# Reading a Nanobody Interface, Mutation by Mutation

## The sequences and the site

The target is a HEPN domain-containing protein from unclassified Roseateles; the sequence shown may be one domain of it. The binder is a nanobody, and both chains are numbered sequentially.

Target sequence: MSVSSRNLFTLARSLSTSTDEATLRAAISRAYYAAYHRCLDWERQLPRRGSDTGVHGVHACLISRLESPHRHCSPLQAQRSKAIGKQLREQRDRRTFADYSIHGHLPRQFVSAQLTSTADLLKQCDQSNGSPRSGKRRTR

Starting nanobody: EVKLVESGGGLVQPGGSLRLSCAASGSISDFLKVGWYRQTPGKQRDLVADIDNGGKTSYGDSVKGRFTISRDNTKNTVYLQMNSLKPEDTAVYYCYGYDEKVRLYWGQGTQVTVSS

Structure prediction before any mutation:
Amino acid sequence: MSVSSRNLFTLARSLSTSTDEATLRAAISRAYYAAYHRCLDWERQLPRRGSDTGVHGVHACLISRLESPHRHCSPLQAQRSKAIGKQLREQRDRRTFADYSIHGHLPRQFVSAQLTSTADLLKQCDQSNGSPRSGKRRTR
Amino acid sequence: EVKLVESGGGLVQPGGSLRLSCAASGSISDFLKVGWYRQTPGKQRDLVADIDNGGKTSYGDSVKGRFTISRDNTKNTVYLQMNSLKPEDTAVYYCYGYDEKVRLYWGQGTQVTVSS
Repeated sequence: MSVSSRNLFTLARSLSTSTDEATLRAAISRAYYAAYHRCLDWERQLPRRGSDTGVHGVHACLISRLESPHRHCSPLQAQRSKAIGKQLREQRDRRTFADYSIHGHLPRQFVSAQLTSTADLLKQCDQSNGSPRSGKRRTR
Repeated sequence: EVKLVESGGGLVQPGGSLRLSCAASGSISDFLKVGWYRQTPGKQRDLVADIDNGGKTSYGDSVKGRFTISRDNTKNTVYLQMNSLKPEDTAVYYCYGYDEKVRLYWGQGTQVTVSS
């Protein structure tokens, strides 16, 4: 049994139509999880992993590695890695807020920001490293 | 990038008062909300107080009537006045905020200890 990043994101969008705050907090969490696992897969395509020296926890380590790409990465790979890492950090922060600040109010814009950010991150991860978007049309 | 830096923590006796400050390196007028969370060891961070860009405040139930949050946009600073402090208020206090793009910022925290 397996669940893809796309399946997790589809679930997040479904939950996001609710008026129930607990369900909306779950939507933020599922969107983050979709992004997290997609980034793990994207990272495996790099020539070398970035640095997580002195960092603890699987989420923090991945974010650190993406934000600190290895010098063997091309300039484009490094640029994309840093951008993806920064975006994942912002999503992780929203997820942490939604999961653990149960006595606070969840601003509804957190849901839309998280879904928009996840959609963009998945799109970025689907693009070819070292090539423009939609490479078959842009290689002319 | 905006940084948030807390100050004003320390050791105080029960019944005492402290004023926490949170200085931002950028403009807090770009923030939709700024405020304070606190955390004791082994527990999640709990809302203490926040204030939105229109001046509307919210407080955690355990601090209502004792704590007051305010902001000074010209000084890029958020204040938390803490009165009638109790041992249960002992925690690391974190300044937090989020901007119009819903990016979260957290300070490193300042320790408040209420003990006789």

Every structure and outcome here is computed, not measured: the effects are what a structure prediction model expects, and real binding may differ.

The site is made of two helical stretches of the target and the loop between them. One stretch carries K86, E90, D93, R94, F97 and Y100, the other Q109, F110 and A113, and P107 sits in the loop. Charged residues therefore surround a greasy center, F97 and F110.

The nanobody meets this surface mostly with CDR3. Its Y98 rests against P107 and F110, V102 against Q109, F110 and A113, and L104 against D93, R94, F97 and F110. The backbone of V102 also hydrogen-bonds to R94. R103 lies against E90 but close to K86, which has the same charge. From the framework, Y37 touches F97 and Q44 touches Y100.

Each round tries one mutation on the template, the best design so far.

## CDR3 across R94, F97 and F110

Round 1

Problem: Y105, near the end of the binder's CDR3, has no steady contact with the target. What happens with Y105R, which swaps an aromatic ring for a positive charge?

Solution: The mutation is predicted to be harmful, and the template stays. The model does not place R105 reliably, so there are no new contacts to read and the cause stays open.

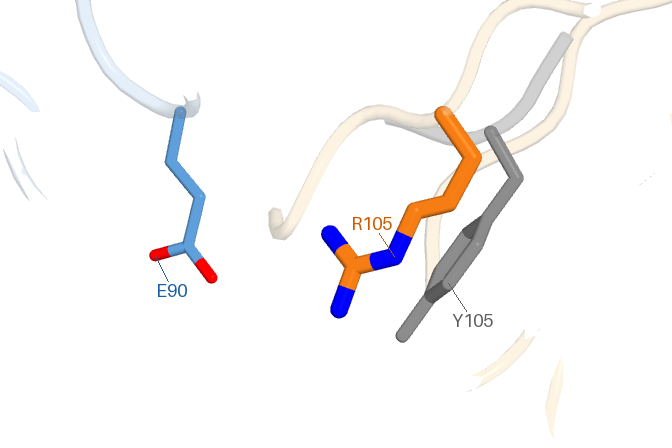
Close-up of Y105R near the target's E90, with the old side chain in gray, the new one in orange and the target in blue. Each close-up shows one of several predicted models, with close polar atoms joined by dashes; a bond that most other predictions lack is treated as absent in the text.

Round 2

Problem: The binder's L104 lies against the target's D93, R94, F97 and F110. Can L104N, similar in size but polar, take its place?

Solution: L104N ranks far lower, so the template is kept. N104 has no dependable placement. A likely reason is that a polar amide is a poor partner for the two phenylalanines.

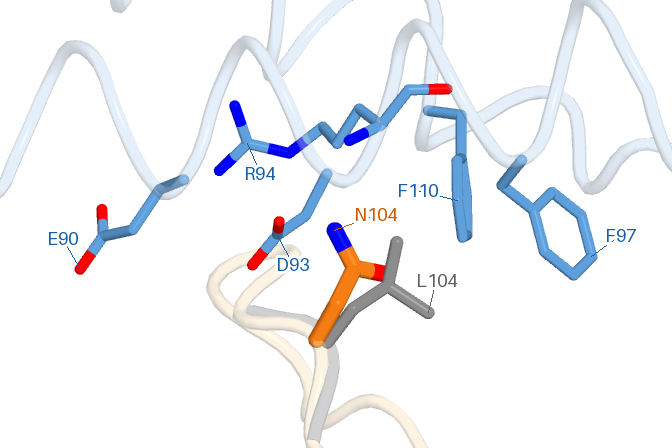
Close-up of L104N, laid onto the earlier design's pose, with the target's E90, D93, R94, F97 and F110.

Round 3

Problem: Y98 sets its ring against the target's P107 and F110. How does Y98E, with a negative charge in place of the ring, fare?

Solution: It is a far poorer predicted binder, and the template is unchanged. The position of E98 is uncertain. Probably a charge gains little from a nonpolar proline and phenylalanine, and the ring's contact is gone.

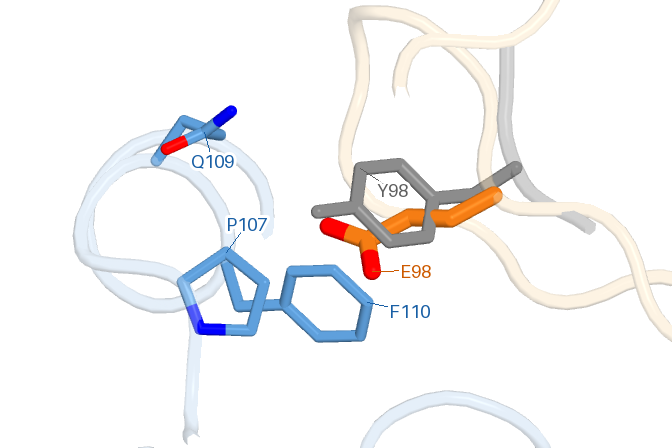
Close-up of Y98E, laid onto the earlier design's pose, with the target's P107, Q109 and F110.

Round 4

Problem: V102 touches the target's Q109, F110 and A113, while its backbone hydrogen-bonds to R94. Would V102E, bringing an acid close to that arginine, be an improvement?

Solution: By the score, V102E is greatly inferior, and the template remains. The model gives no trustworthy position for E102. Plausibly, putting a charge beside F110 and A113 costs more than any attraction to R94 returns.

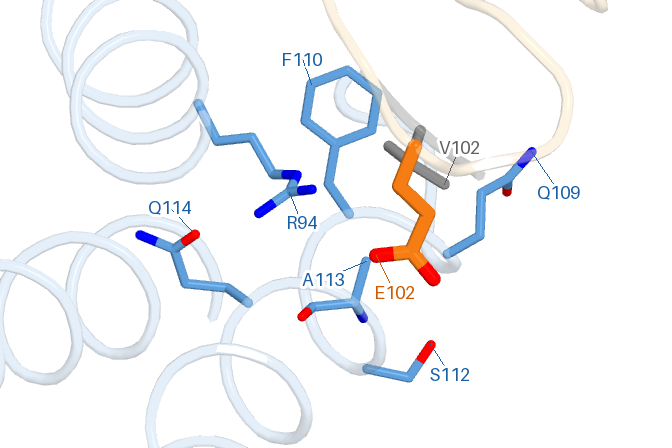
Close-up of V102E, laid onto the earlier design's pose, with the target's R94, Q109, F110, S112, A113 and Q114.

Round 5

Problem: L104 is tried again, on the same template. Its neighbors include an acid, D93, as well as F97 and F110. Does L104R, long and positive, suit them?

Solution: The mutation is expected to reduce affinity severely, and it is not carried forward. R104 cannot be placed with confidence. D93 might welcome a positive charge, but R94 would repel it and the phenylalanines offer it little.

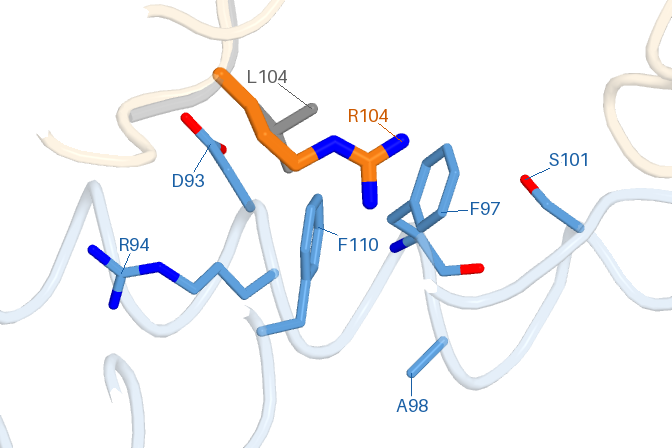
Close-up of L104R, laid onto the earlier design's pose, with the target's D93, R94, F97, A98, S101 and F110.

Round 6

Problem: V102 still sits against Q109, F110 and A113, with its backbone bonded to R94. What does trimming it to alanine, V102A, do?

Solution: V102A is predicted to be helpful and becomes the template. The backbone bond to R94 and the contacts with Q109 and F110 persist, while the one with A113 goes. Elsewhere the binder's L32 now reaches Q109, and L104 lets go of R94. These small trades do not clearly explain the gain.

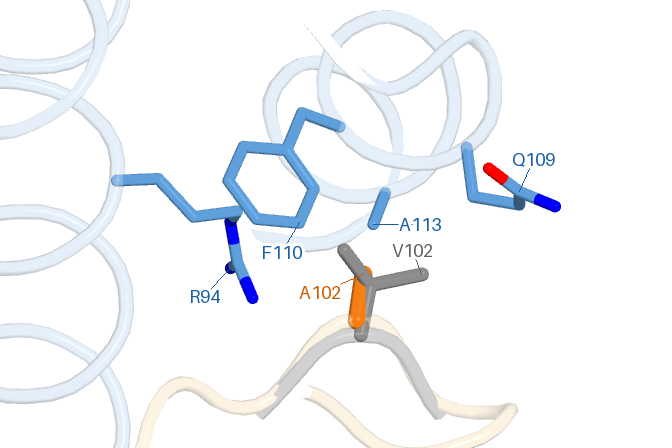
Close-up of V102A with the target's R94, Q109, F110 and A113.

## CDR3 between E90 and P107

Round 7

Problem: Y105 still makes no steady contact with the target. Does Y105R behave differently now that residue 102 is alanine?

Solution: It again ranks lower, and the template holds. This time R105 forms a salt bridge with the target's E90, yet the prediction does not improve. The contacts do not say why.

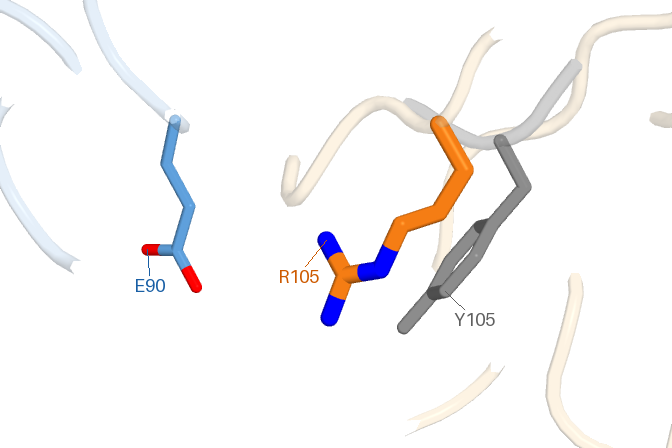
Close-up of Y105R with the target's E90.

Round 8

Problem: Y98 keeps its place against P107 and F110. Is Y98E any better tolerated on the new template?

Solution: No: the mutation is predicted to be strongly harmful, and the template stays. E98 once more lacks a reliable position, and the mismatch between a charge and a nonpolar patch remains the likely reason.

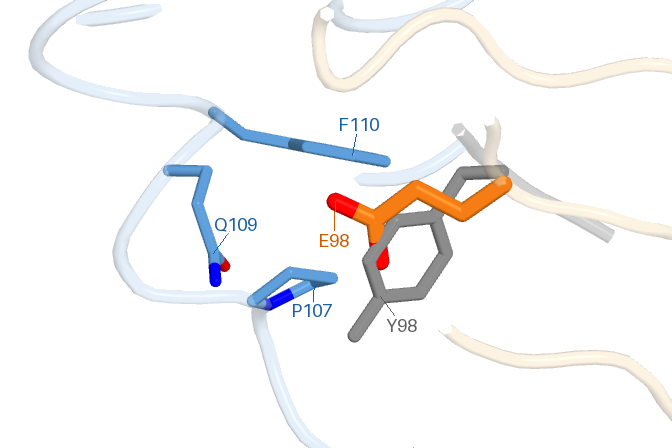
Close-up of Y98E, laid onto the earlier design's pose, with the target's P107, Q109 and F110.

Round 9

Problem: R103 lies against the target's E90 but also near K86, a like charge. Does R103S, which removes both the attraction and the repulsion, come out ahead?

Solution: R103S is a much poorer predicted binder and is set aside. S103 only grazes R94, and the contact with E90 is gone. The pull of E90 on the arginine probably outweighs the push from K86.

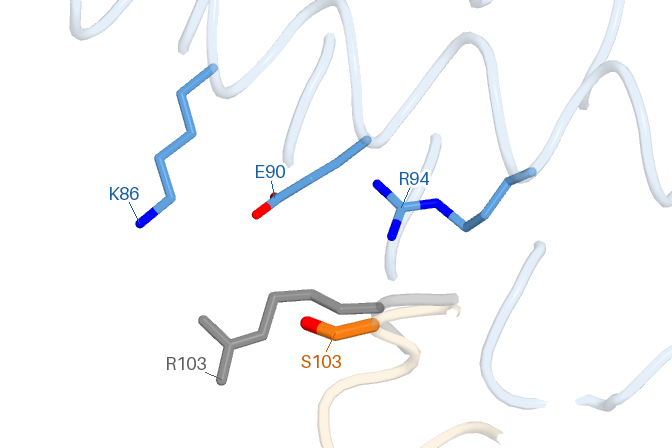
Close-up of R103S with the target's K86, E90 and R94.

## CDR3 at Q109 and F110

Round 10

Problem: A102 touches Q109 and F110, and its backbone bonds to R94. What follows from A102Y, a large step up in size?

Solution: A102Y is expected to enhance affinity, and it becomes the template. Y102 keeps the backbone bond and both contacts, then adds P107 and a hydrogen bond to Q109. Elsewhere R45 now meets Y100, partly backbone to backbone, and the backbone of W106 bonds to D93, while L32 leaves Q109. A ring with a polar hydroxyl plausibly suits this mixed patch.

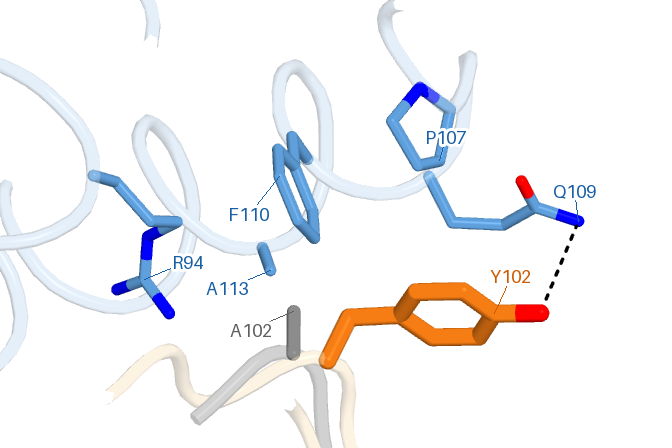
Close-up of A102Y with the target's R94, P107, Q109, F110 and A113.

Round 11

Problem: Y98 rests on P107 and F110. If a greasy side chain is all that is needed, should Y98I do as well?

Solution: Y98I ranks far below the template, which is retained. I98 still touches F110 but not P107, and W106 loses its backbone bond to D93. Being nonpolar is evidently not enough in the model; the size and aromatic character of tyrosine seem to matter.

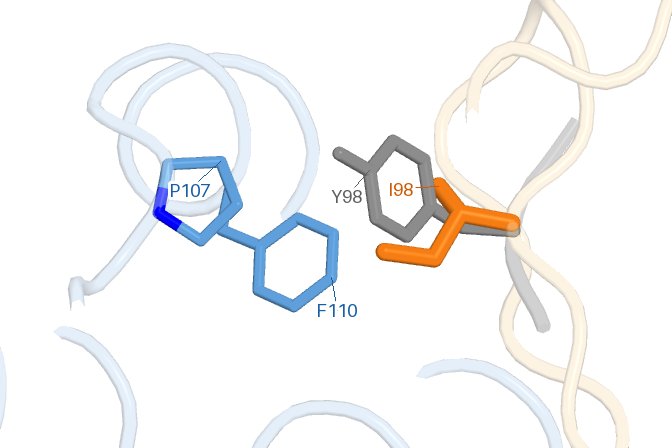
Close-up of Y98I with the target's P107 and F110.

Round 12

Problem: Y102 now touches P107, Q109 and F110, with a hydrogen bond to Q109 and a backbone bond to R94. Can the smaller, polar Y102N stand in?

Solution: The mutation is inferior by a wide margin, and Y102 stays. N102 has no clear placement. Asparagine can hydrogen-bond, but it lacks the ring, which is the likely loss beside P107 and F110.

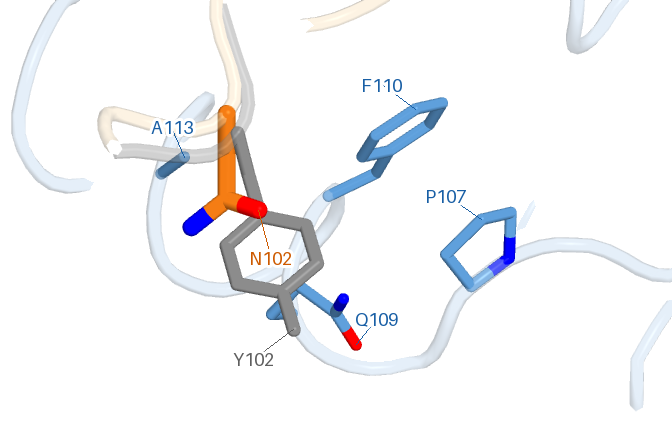
Close-up of Y102N with the target's P107, Q109, F110 and A113.

Round 13

Problem: Y98 is still on P107 and F110. Does Y98R, long and positively charged, fill the same space?

Solution: Y98R is expected to reduce affinity greatly, so the template does not change. R98 is not confidently positioned. Length alone does not appear to replace an aromatic ring on this nonpolar patch.

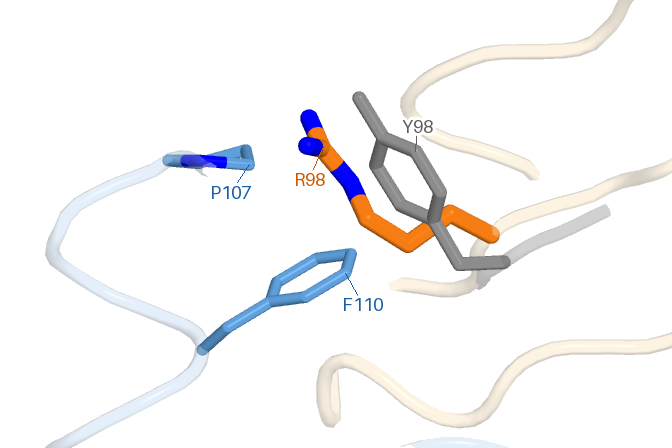
Close-up of Y98R with the target's P107 and F110.

## CDR3 beside E90 and D93

Round 14

Problem: On this template L104 touches D93, F97 and F110. Could L104K pair with the acid while its chain covers the rings?

Solution: It is predicted to be very harmful, and leucine is kept. K104 has no settled position. Burying a charge against F97 and F110 is probably too costly, whatever D93 offers.

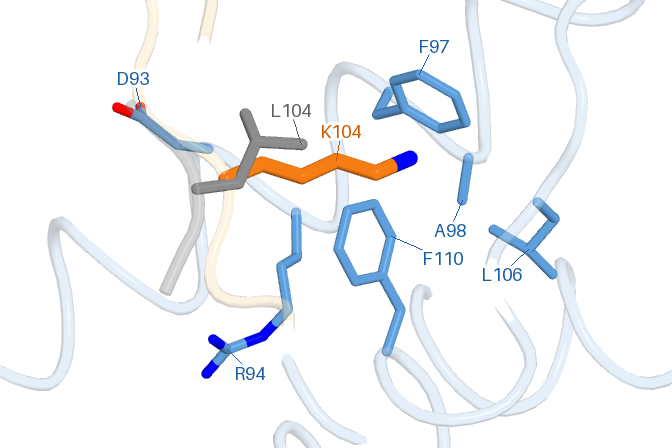
Close-up of L104K, laid onto the earlier design's pose, with the target's D93, R94, F97, A98, L106 and F110.

Round 15

Problem: L104 still meets D93, F97 and F110. Does L104Q, polar but uncharged, avoid the trouble a charge might bring?

Solution: L104Q ranks far lower too, and the template stands. The model cannot settle where Q104 goes. Polarity itself, with or without charge, seems a poor match for the phenylalanines.

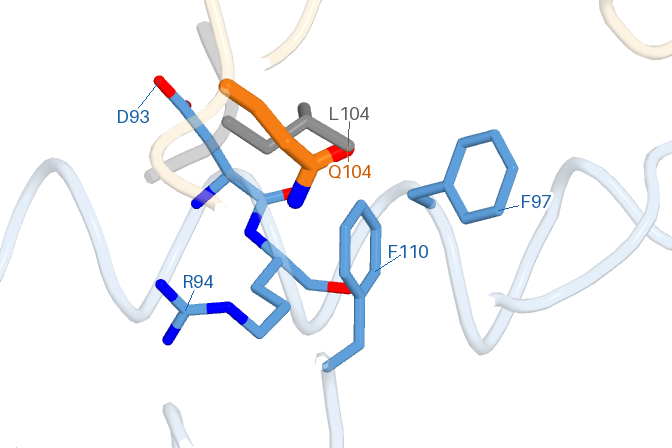
Close-up of L104Q with the target's D93, R94, F97 and F110.

Round 16

Problem: Y105 now brushes only lightly against D93. With tyrosine at 102, how does Y105R rank?

Solution: This time it is the better predicted binder, and it becomes the template. R105 makes only faint contact with E90 and D93. Its positive charge suits two acids, but that was equally true in the earlier rounds, so the benefit may depend on Y102 and deserves caution.

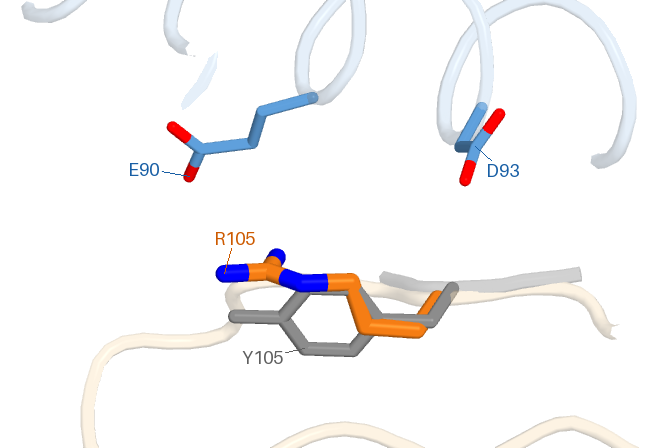
Close-up of Y105R with the target's E90 and D93.

## CDR2, at S58

Round 17

Problem: S58, in the binder's CDR2, has no steady contact with the target. Does S58T, which adds one methyl group, change anything?

Solution: The mutation is predicted to be harmless, ranking about level with the template, which stays as it is. T58 makes no steady contact either, which fits the lack of effect.

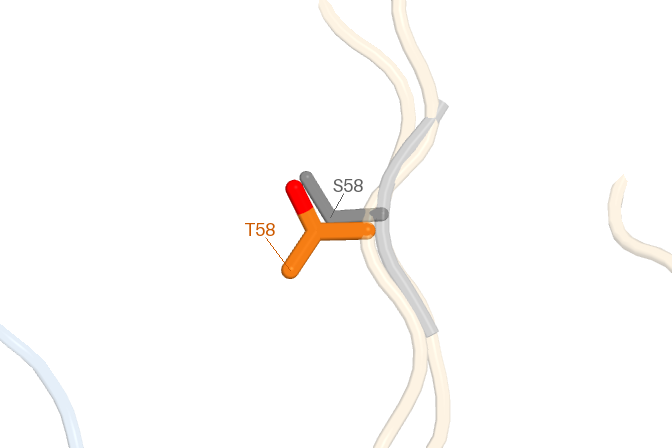
Close-up of S58T, where no target residue is close enough to be drawn.

## The best design

The best design is the template from round 16. It carries V102Y, reached by way of alanine, and Y105R, and it ranks far above the starting nanobody.

Final nanobody: EVKLVESGGGLVQPGGSLRLSCAASGSISDFLKVGWYRQTPGKQRDLVADIDNGGKTSYGDSVKGRFTISRDNTKNTVYLQMNSLKPEDTAVYYCYGYDEKYRLRWGQGTQVTVSS

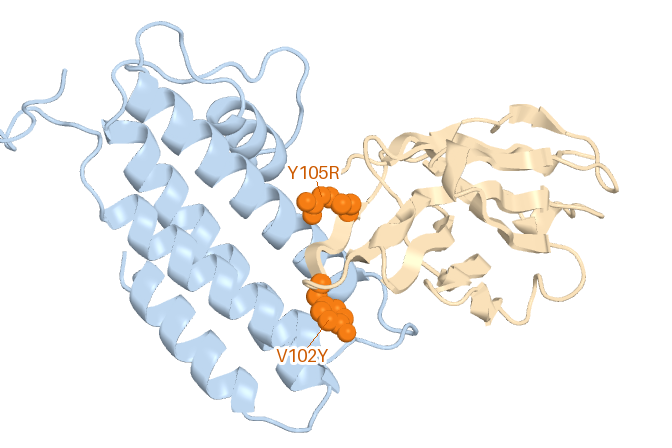
The whole final complex, with the target in pale blue, the binder in pale orange and the side chains that differ from the start as orange spheres.

## What this target wants from a binder

The predictions favor a CDR3 that covers the greasy center and respects the charges around it. Position 104 calls for a nonpolar side chain against F97 and F110: asparagine, glutamine, lysine and arginine all rank far lower than leucine. Position 98 favors tyrosine against P107 and F110, since glutamate, arginine and even nonpolar isoleucine fall far behind.

Position 102 is more forgiving, but not freely so. Alanine ranks above valine and tyrosine above alanine, so size alone is no guide, while glutamate and asparagine do badly. Tyrosine there joins ring contacts with a hydrogen bond to Q109, and the backbone bonds to R94.

At position 103, arginine beside E90 is worth keeping over serine, the only alternative tried. Arginine at 105 is a conditional choice: it ranks lower with valine or alanine at 102 and higher with tyrosine there, and its contacts do not explain the switch.

The framework helps in the final model, though none of these residues was tested. W106 bonds to D93 and touches F97, Y37 also meets F97, Q44 and R45 lie on Y100, and E1 forms a salt bridge with K86. What the predictions advise against is placing polar or charged side chains on F97, F110 and P107, or counting on a new salt bridge alone to improve a design.